# Designing a minibinder for a globin from Rhipicephalus sanguineus

Target globin: MTPREKVAVRTVWSAFCKEHPDYGVLLFNAYFLKYPDNIKLFKHFKGKSLRTLSTDPEFSAHCSLVGEEITSIIEALDDVPRVLEILKKNALLHHRLRGVTPAHFTSFGQVVIDVLTANHEDLMTPATDNAWKKFFEDCGTVG

Starting binder: SSFFFFFSSDDEDSDFFVFFRAFLFLIGYNLLKDDEPNLSSSQKEELKSALKEFRKSMKDNFFN

Folding the sequences together gives this model.
């Protein structure tokens, strides 16, 4: 990603987070609304509808924490040592999570782009849209 | 930092966090892979080592 593309990603994301303080919850509601079967991937939430999860404080807390992690890596776009720290902390996965495919990661990235476009059409120019696609590129190719 | 400690603490209790830790790794890897010519030799080795560990974790935990 070029410096201009990194600025574009941070600019749209900052605007989104300022307008939607609950942005983590908003993103996951959009994700599970579009892909309701993906709730089954998560043992804590399996067998629950999105309607039930939307009033669950534990679900909201999980969504908010993930949202904060996405913000942290977007803020680190120019900071190689910090991105390396994030990678090293997330490289070792101790929990068994069966049924996950590369498409599940690609689908989440596409939902983020769709939500940003729906909420910030004027900022989501073709160049900014392409920068977000680069940001999520290869999420489906690691096997 | 509190970010690193928090993930380590909650890792045992949530498949949700494990999924999104993998997602965050993939985003970060893509960022550094694209910038690889500007990485030091030490940073390249850290990246290679982290990817090797991640691929093993994914194979053992996700794509069985």

Every structure and outcome here is a model's prediction, not an experimental measurement.

## Mutant 1

Q: In which direction do the binder substitutions K33Q and E46P push binding?

A: Sharply downward, by prediction, so the starting design remains the running best. K33 only grazes the target, whereas E46 forms a salt bridge with target K88. The mutant cannot be placed reliably. Proline removes the charge and may disrupt the binder's second helix.

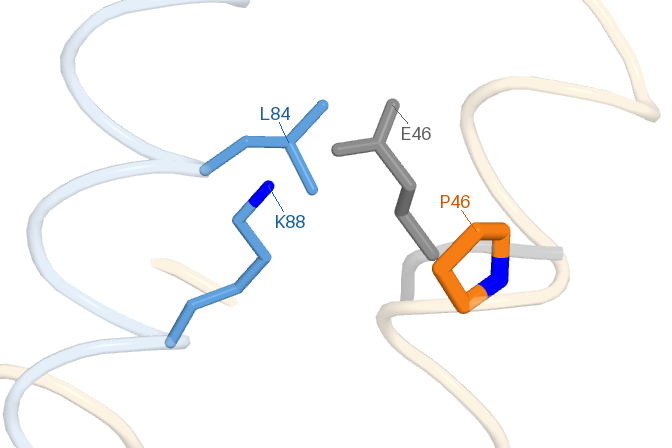
E46P laid onto the earlier pose, with the old side chain gray, the new one orange, and target L84 and K88 blue. Throughout, dashed lines are the polar contacts of just the one model drawn; the text follows the consensus of the predictions, so the two can differ.

## Mutant 2

Q: Is binding lost with E12N and F23L?

A: No, predicted binding is preserved, though neither substitution is kept. Loop position 12 makes no lasting contact either way. L23 still meets target F105 and F108 but lacks phenylalanine's reach to F136 and C139, suggesting that a smaller hydrophobic group suffices.

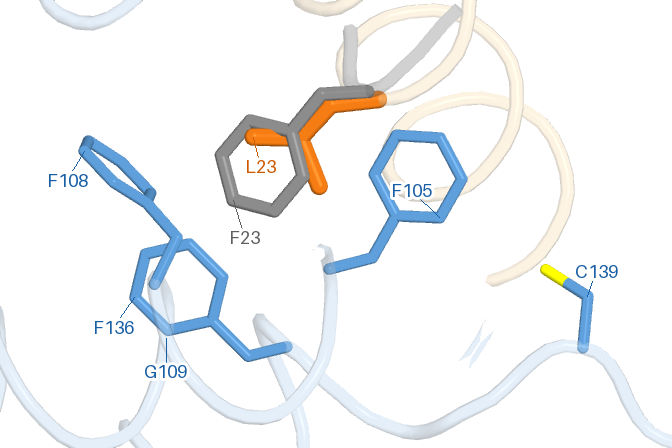
F23L among target F105, F108, F136 and C139.

## Mutant 3

Q: If we introduce E12Q, L32Y and R55Y, should we expect improvement?

A: No, expect a steep decline; all are dropped. Y32 hydrogen-bonds to the target's L77 backbone but gives up leucine's packing against L84 and L87, a plausible cost. Meanwhile, Q12 reaches target H94 and Y55 finds no steady partner.

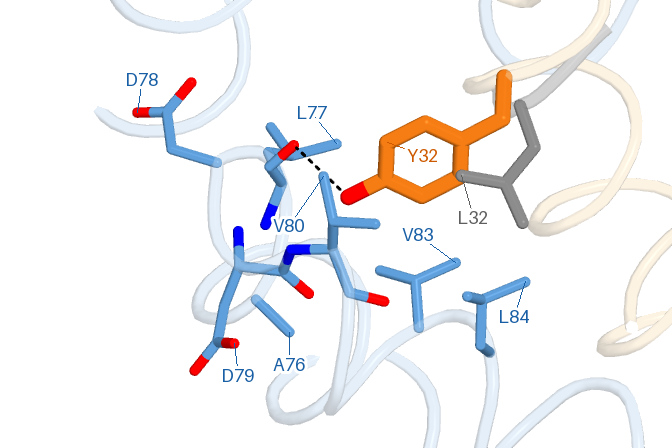
L32Y near target L77, V80, V83 and L84.

## Mutant 4

Q: Is the F16Y, R21L mutant a poorer binder than the running best?

A: Yes, far poorer in the prediction, and it is discarded. F16 nests among target aromatics, including F28, F42 and F45, while R21 hydrogen-bonds to target N90 and nearby backbone. Burying a hydroxyl or losing those bonds could hurt, but no dependable pose emerges to tell us.

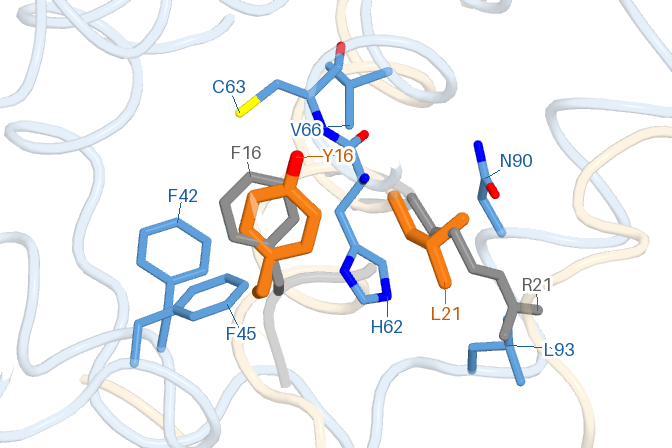
F16Y and R21L with target F42, F45, H62 and N90.

## Mutant 5

Q: In which direction do L26A, E46G and F63L push binding?

A: Downward, the model predicts, so none is kept. A26 falls short of target F105, G46 loses the salt bridge to target K88, and L63 leaves target V100, T101 and P102. Each smaller side chain surrenders contact, so any could contribute.

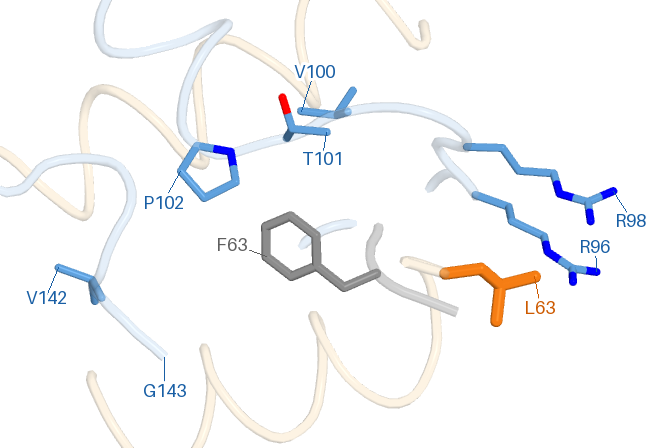
F63L near target R96, V100, T101 and P102.

## Mutant 6

Q: Is binding lost with V18L and N61F?

A: No, it is predicted to hold, and the running best stands. L18 adds target L97 to its partners L93 and H95. F61 trades hydrogen bonds with the target backbone for packing against L93, L97, V100 and F105, perhaps an even exchange.

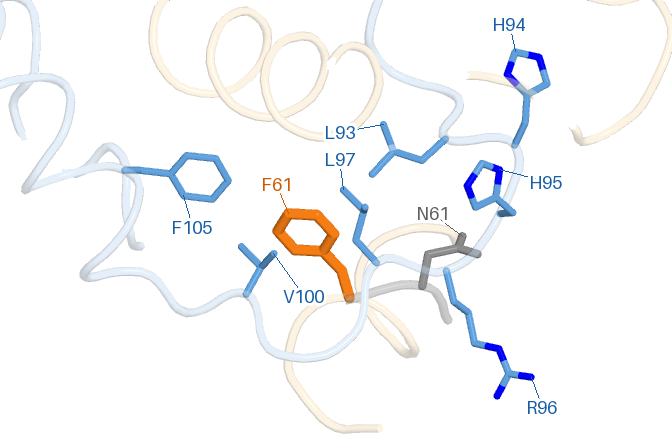
N61F beside target L93, L97, V100 and F105.

## Mutant 7

Q: If we introduce F19M and F23Y, should the binder improve?

A: No, expect a decline; both are set aside. M19 keeps target H104 and F105 but loses F42, L97 and V100. Y23 retains its packing and adds hydrogen bonds to the target backbone at F105 and G109, which apparently fail to compensate.

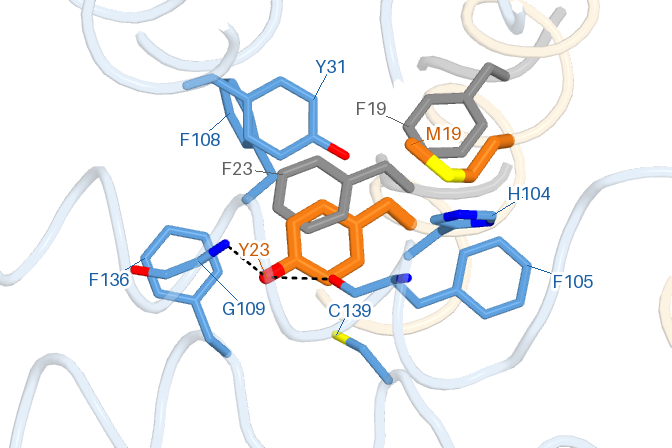
F19M and F23Y with target H104, F105, F108 and G109.

## Mutant 8

Q: Is the F7H, L32D, F54W mutant a poorer binder than the running best?

A: Yes, it is computed to be much poorer and is dropped. Originally, F7 touches target E69, F54 rests on target A91 and L93, and L32 covers target V80, V83, L84 and L87. Aspartate probably suits that greasy patch badly, though the mutant's placement is too uncertain to say.

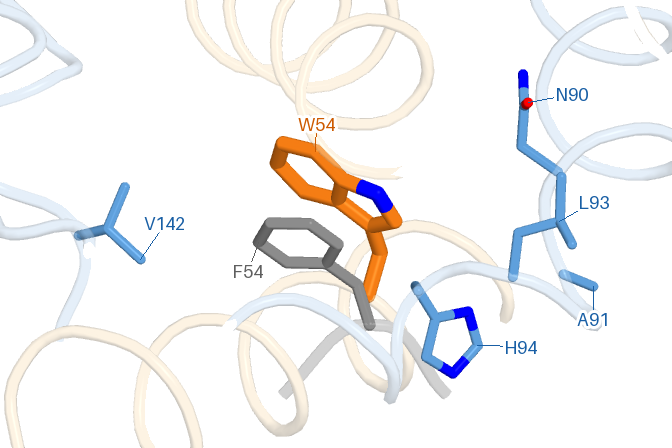
F54W near target A91 and L93.

## Mutant 9

Q: In which direction do S14N and D35N push binding?

A: Upward, by prediction, making this the running best. Where serine merely brushes target H62, N14 hydrogen-bonds to it and lies against target H44, whose backbone now bonds to binder D15. Position 35 still only skims target V80, so a better-anchored loop is the likelier explanation.

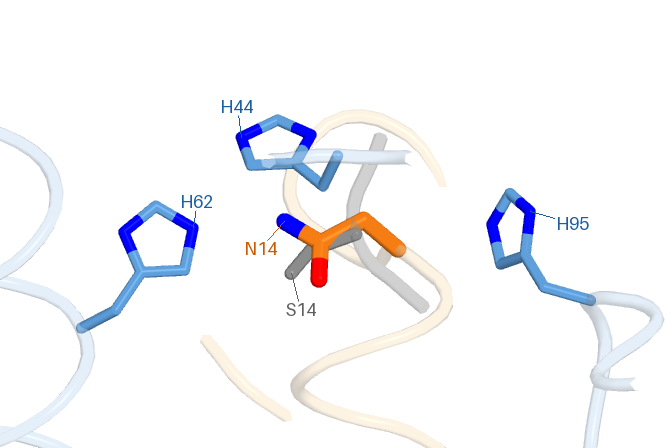
S14N with target H44, H62 and H95.

## Mutant 10

Q: Is binding lost with F6H and F7L?

A: No, modelled binding is preserved, and the running best is unchanged. Both phenylalanines only graze target L65, and their replacements make no steady contact. This stretch of loop seems to contribute little.

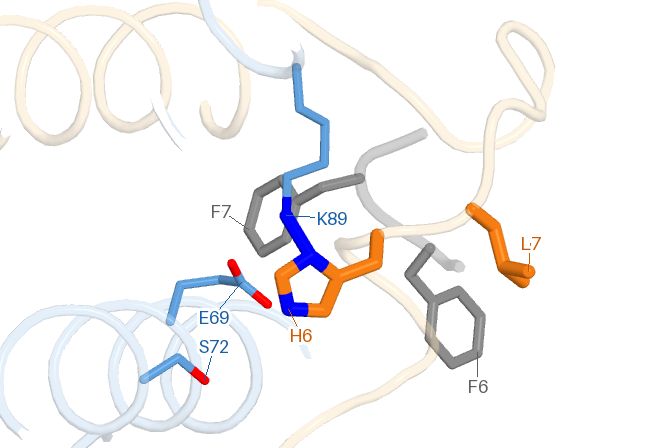
F6H and F7L, with the old binder laid onto the new pose, near target E69, S72 and K89.

## Mutant 11

Q: If we introduce L39E and E53K, should we expect improvement?

A: No, expect weaker binding; neither is kept. E39 largely lets go of target V80, and K53 keeps target L92 but loses A91. Glutamate is presumably a poor stand-in for leucine against a valine.

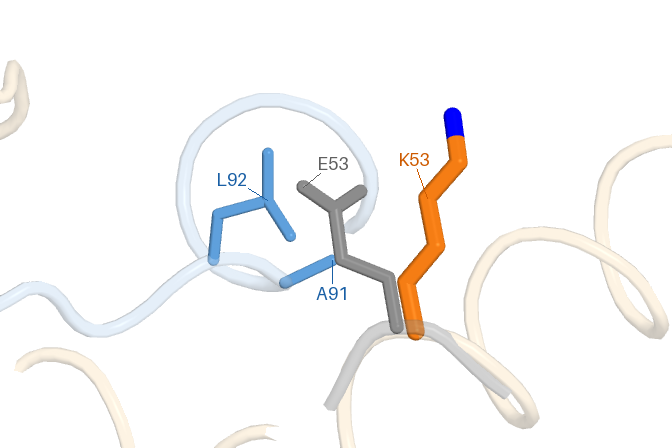
E53K beside target A91 and L92.

## Mutant 12

Q: Is the F3Y, D10K, G28A mutant a poorer binder than the running best?

A: No, it is predicted to bind better and becomes the running best. K10 turns a glancing approach into packing on target H94 and a backbone hydrogen bond to H95. A28 reaches target L87 with its added methyl and may also steady the first helix. Y3 loses contact with target E69. The gain cannot be assigned to one substitution.

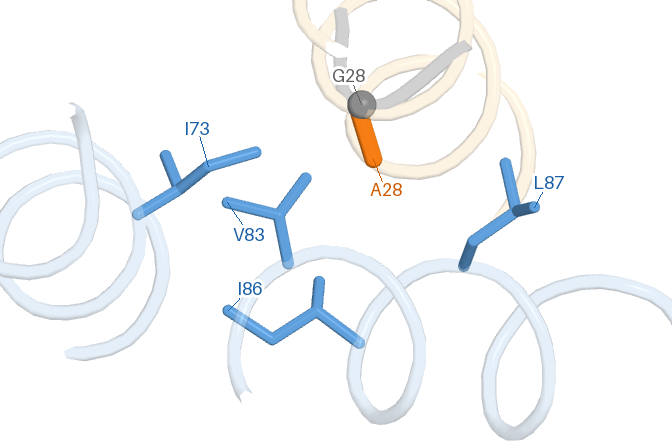
G28A among target I73, V83, I86 and L87.

## Mutant 13

Q: In which direction do E12L and I27L push binding?

A: Nowhere; predicted binding stays put, and neither is adopted. Position 12 remains unengaged. L27 keeps target I73, F135 and F136 and adds C139, so this pocket appears to accept either isomer.

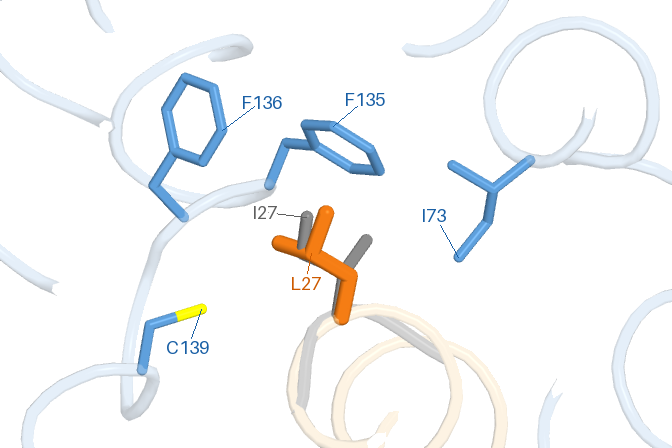
I27L among target I73, F135, F136 and C139.

## Mutant 14

Q: Is binding lost with F20V, L26Q and Q43G?

A: Yes, predicted binding declines, and the running best stays. V20 cannot reach target F28 and F108 as phenylalanine does. Q26 exchanges target F105 for hydrogen bonds to the G140 and T141 backbone, and G43 nearly loses target L84. Thinner hydrophobic packing is the probable cost.

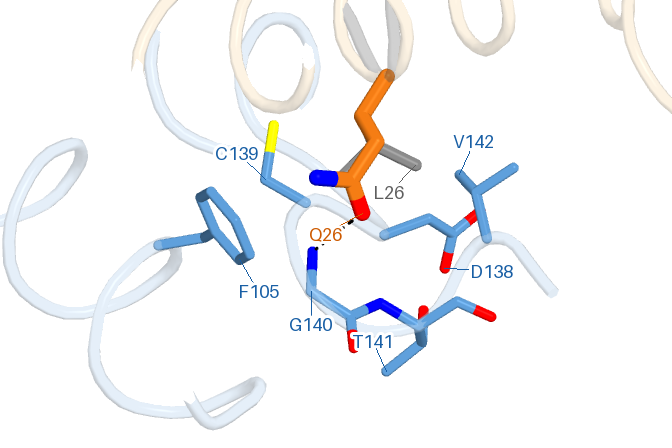
L26Q near target F105, C139, G140, T141 and V142.

## Mutant 15

Q: If we introduce I27T, A28G and F62Y, should the binder improve?

A: No, expect a decline; none carries forward. T27 loses target I73, and G28 gives up packing on target L87. Y62 keeps target V100 but swaps L93 and L97 for V142. Each substitution makes its position less hydrophobic, which may explain the result.

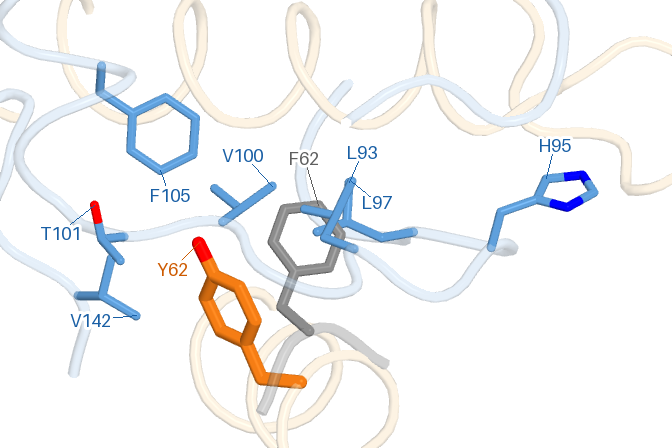
F62Y near target L93, L97, V100 and V142.

## Mutant 16

Q: Is the V18Y, F23D mutant a poorer binder than the running best?

A: Yes, far poorer as modelled, so it is discarded. Y18 shifts from target L93 toward H94. D23 retains only target F105, losing F108, F136 and C139. Since leucine is tolerated here, buried charge is a likelier problem than the missing ring alone.

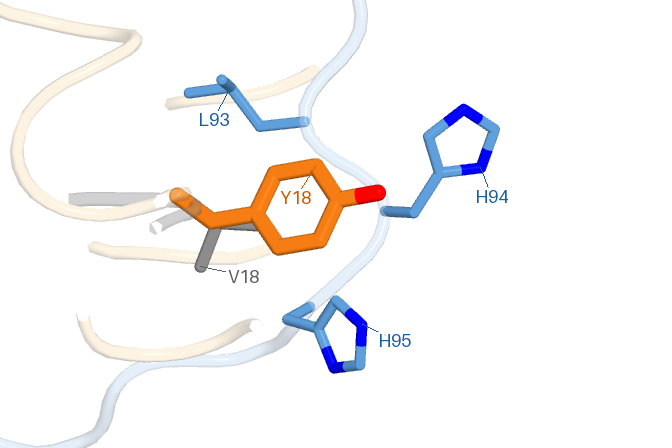
V18Y beside target L93, H94 and H95.

## Mutant 17

Q: In which direction do L24K and F54W push binding?

A: Downward in the prediction, so both are dropped. K24 gains a salt bridge with target E69 but loses I70, while W54 keeps target A91 and L93. The new ion pair may not repay the lost packing, or the bulkier tryptophan may disturb its neighbors.

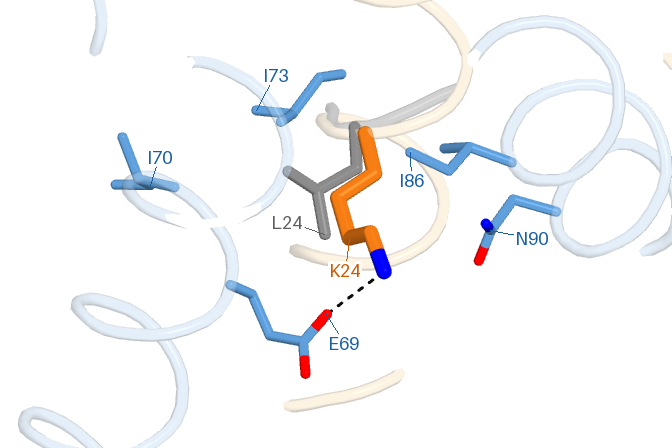
L24K near target E69, I70 and N90.

## What this target wants

The best design overall: SSYFFFFSSKDEDNDFFVFFRAFLFLIAYNLLKDNEPNLSSSQKEELKSALKEFRKSMKDNFFN

It carries F3Y, D10K, S14N, G28A and D35N, and is predicted to bind better than the start, with a confidently modelled interface.

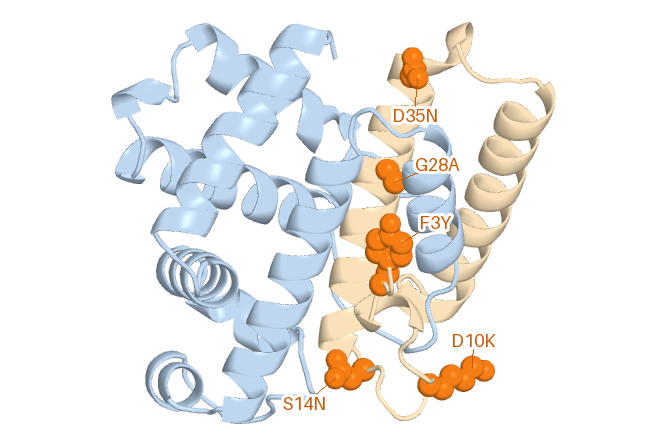
The final complex, with the target pale blue, the binder pale orange and the substituted side chains as orange spheres.

The predictions favor a hydrophobic first helix. Binder F16, F19 and F20 meet the target's aromatic residues, position 23 takes phenylalanine or leucine, and position 27 takes isoleucine or leucine. Leucines at 24, 26 and 32 and alanine at 28 extend this face. On the second helix, E46 pairs with target K88, while F54 and F62 cover target L93. In the loop before the first helix, polar K10 and N14 engage the target's histidines.

The predictions argue against charge on the hydrophobic face, small side chains in place of F20 or L26, and proline or glycine substitutions within the helices. Extra hydrogen bonds seldom appear to repay lost packing. Because the substitutions come in groups, these preferences remain inferences.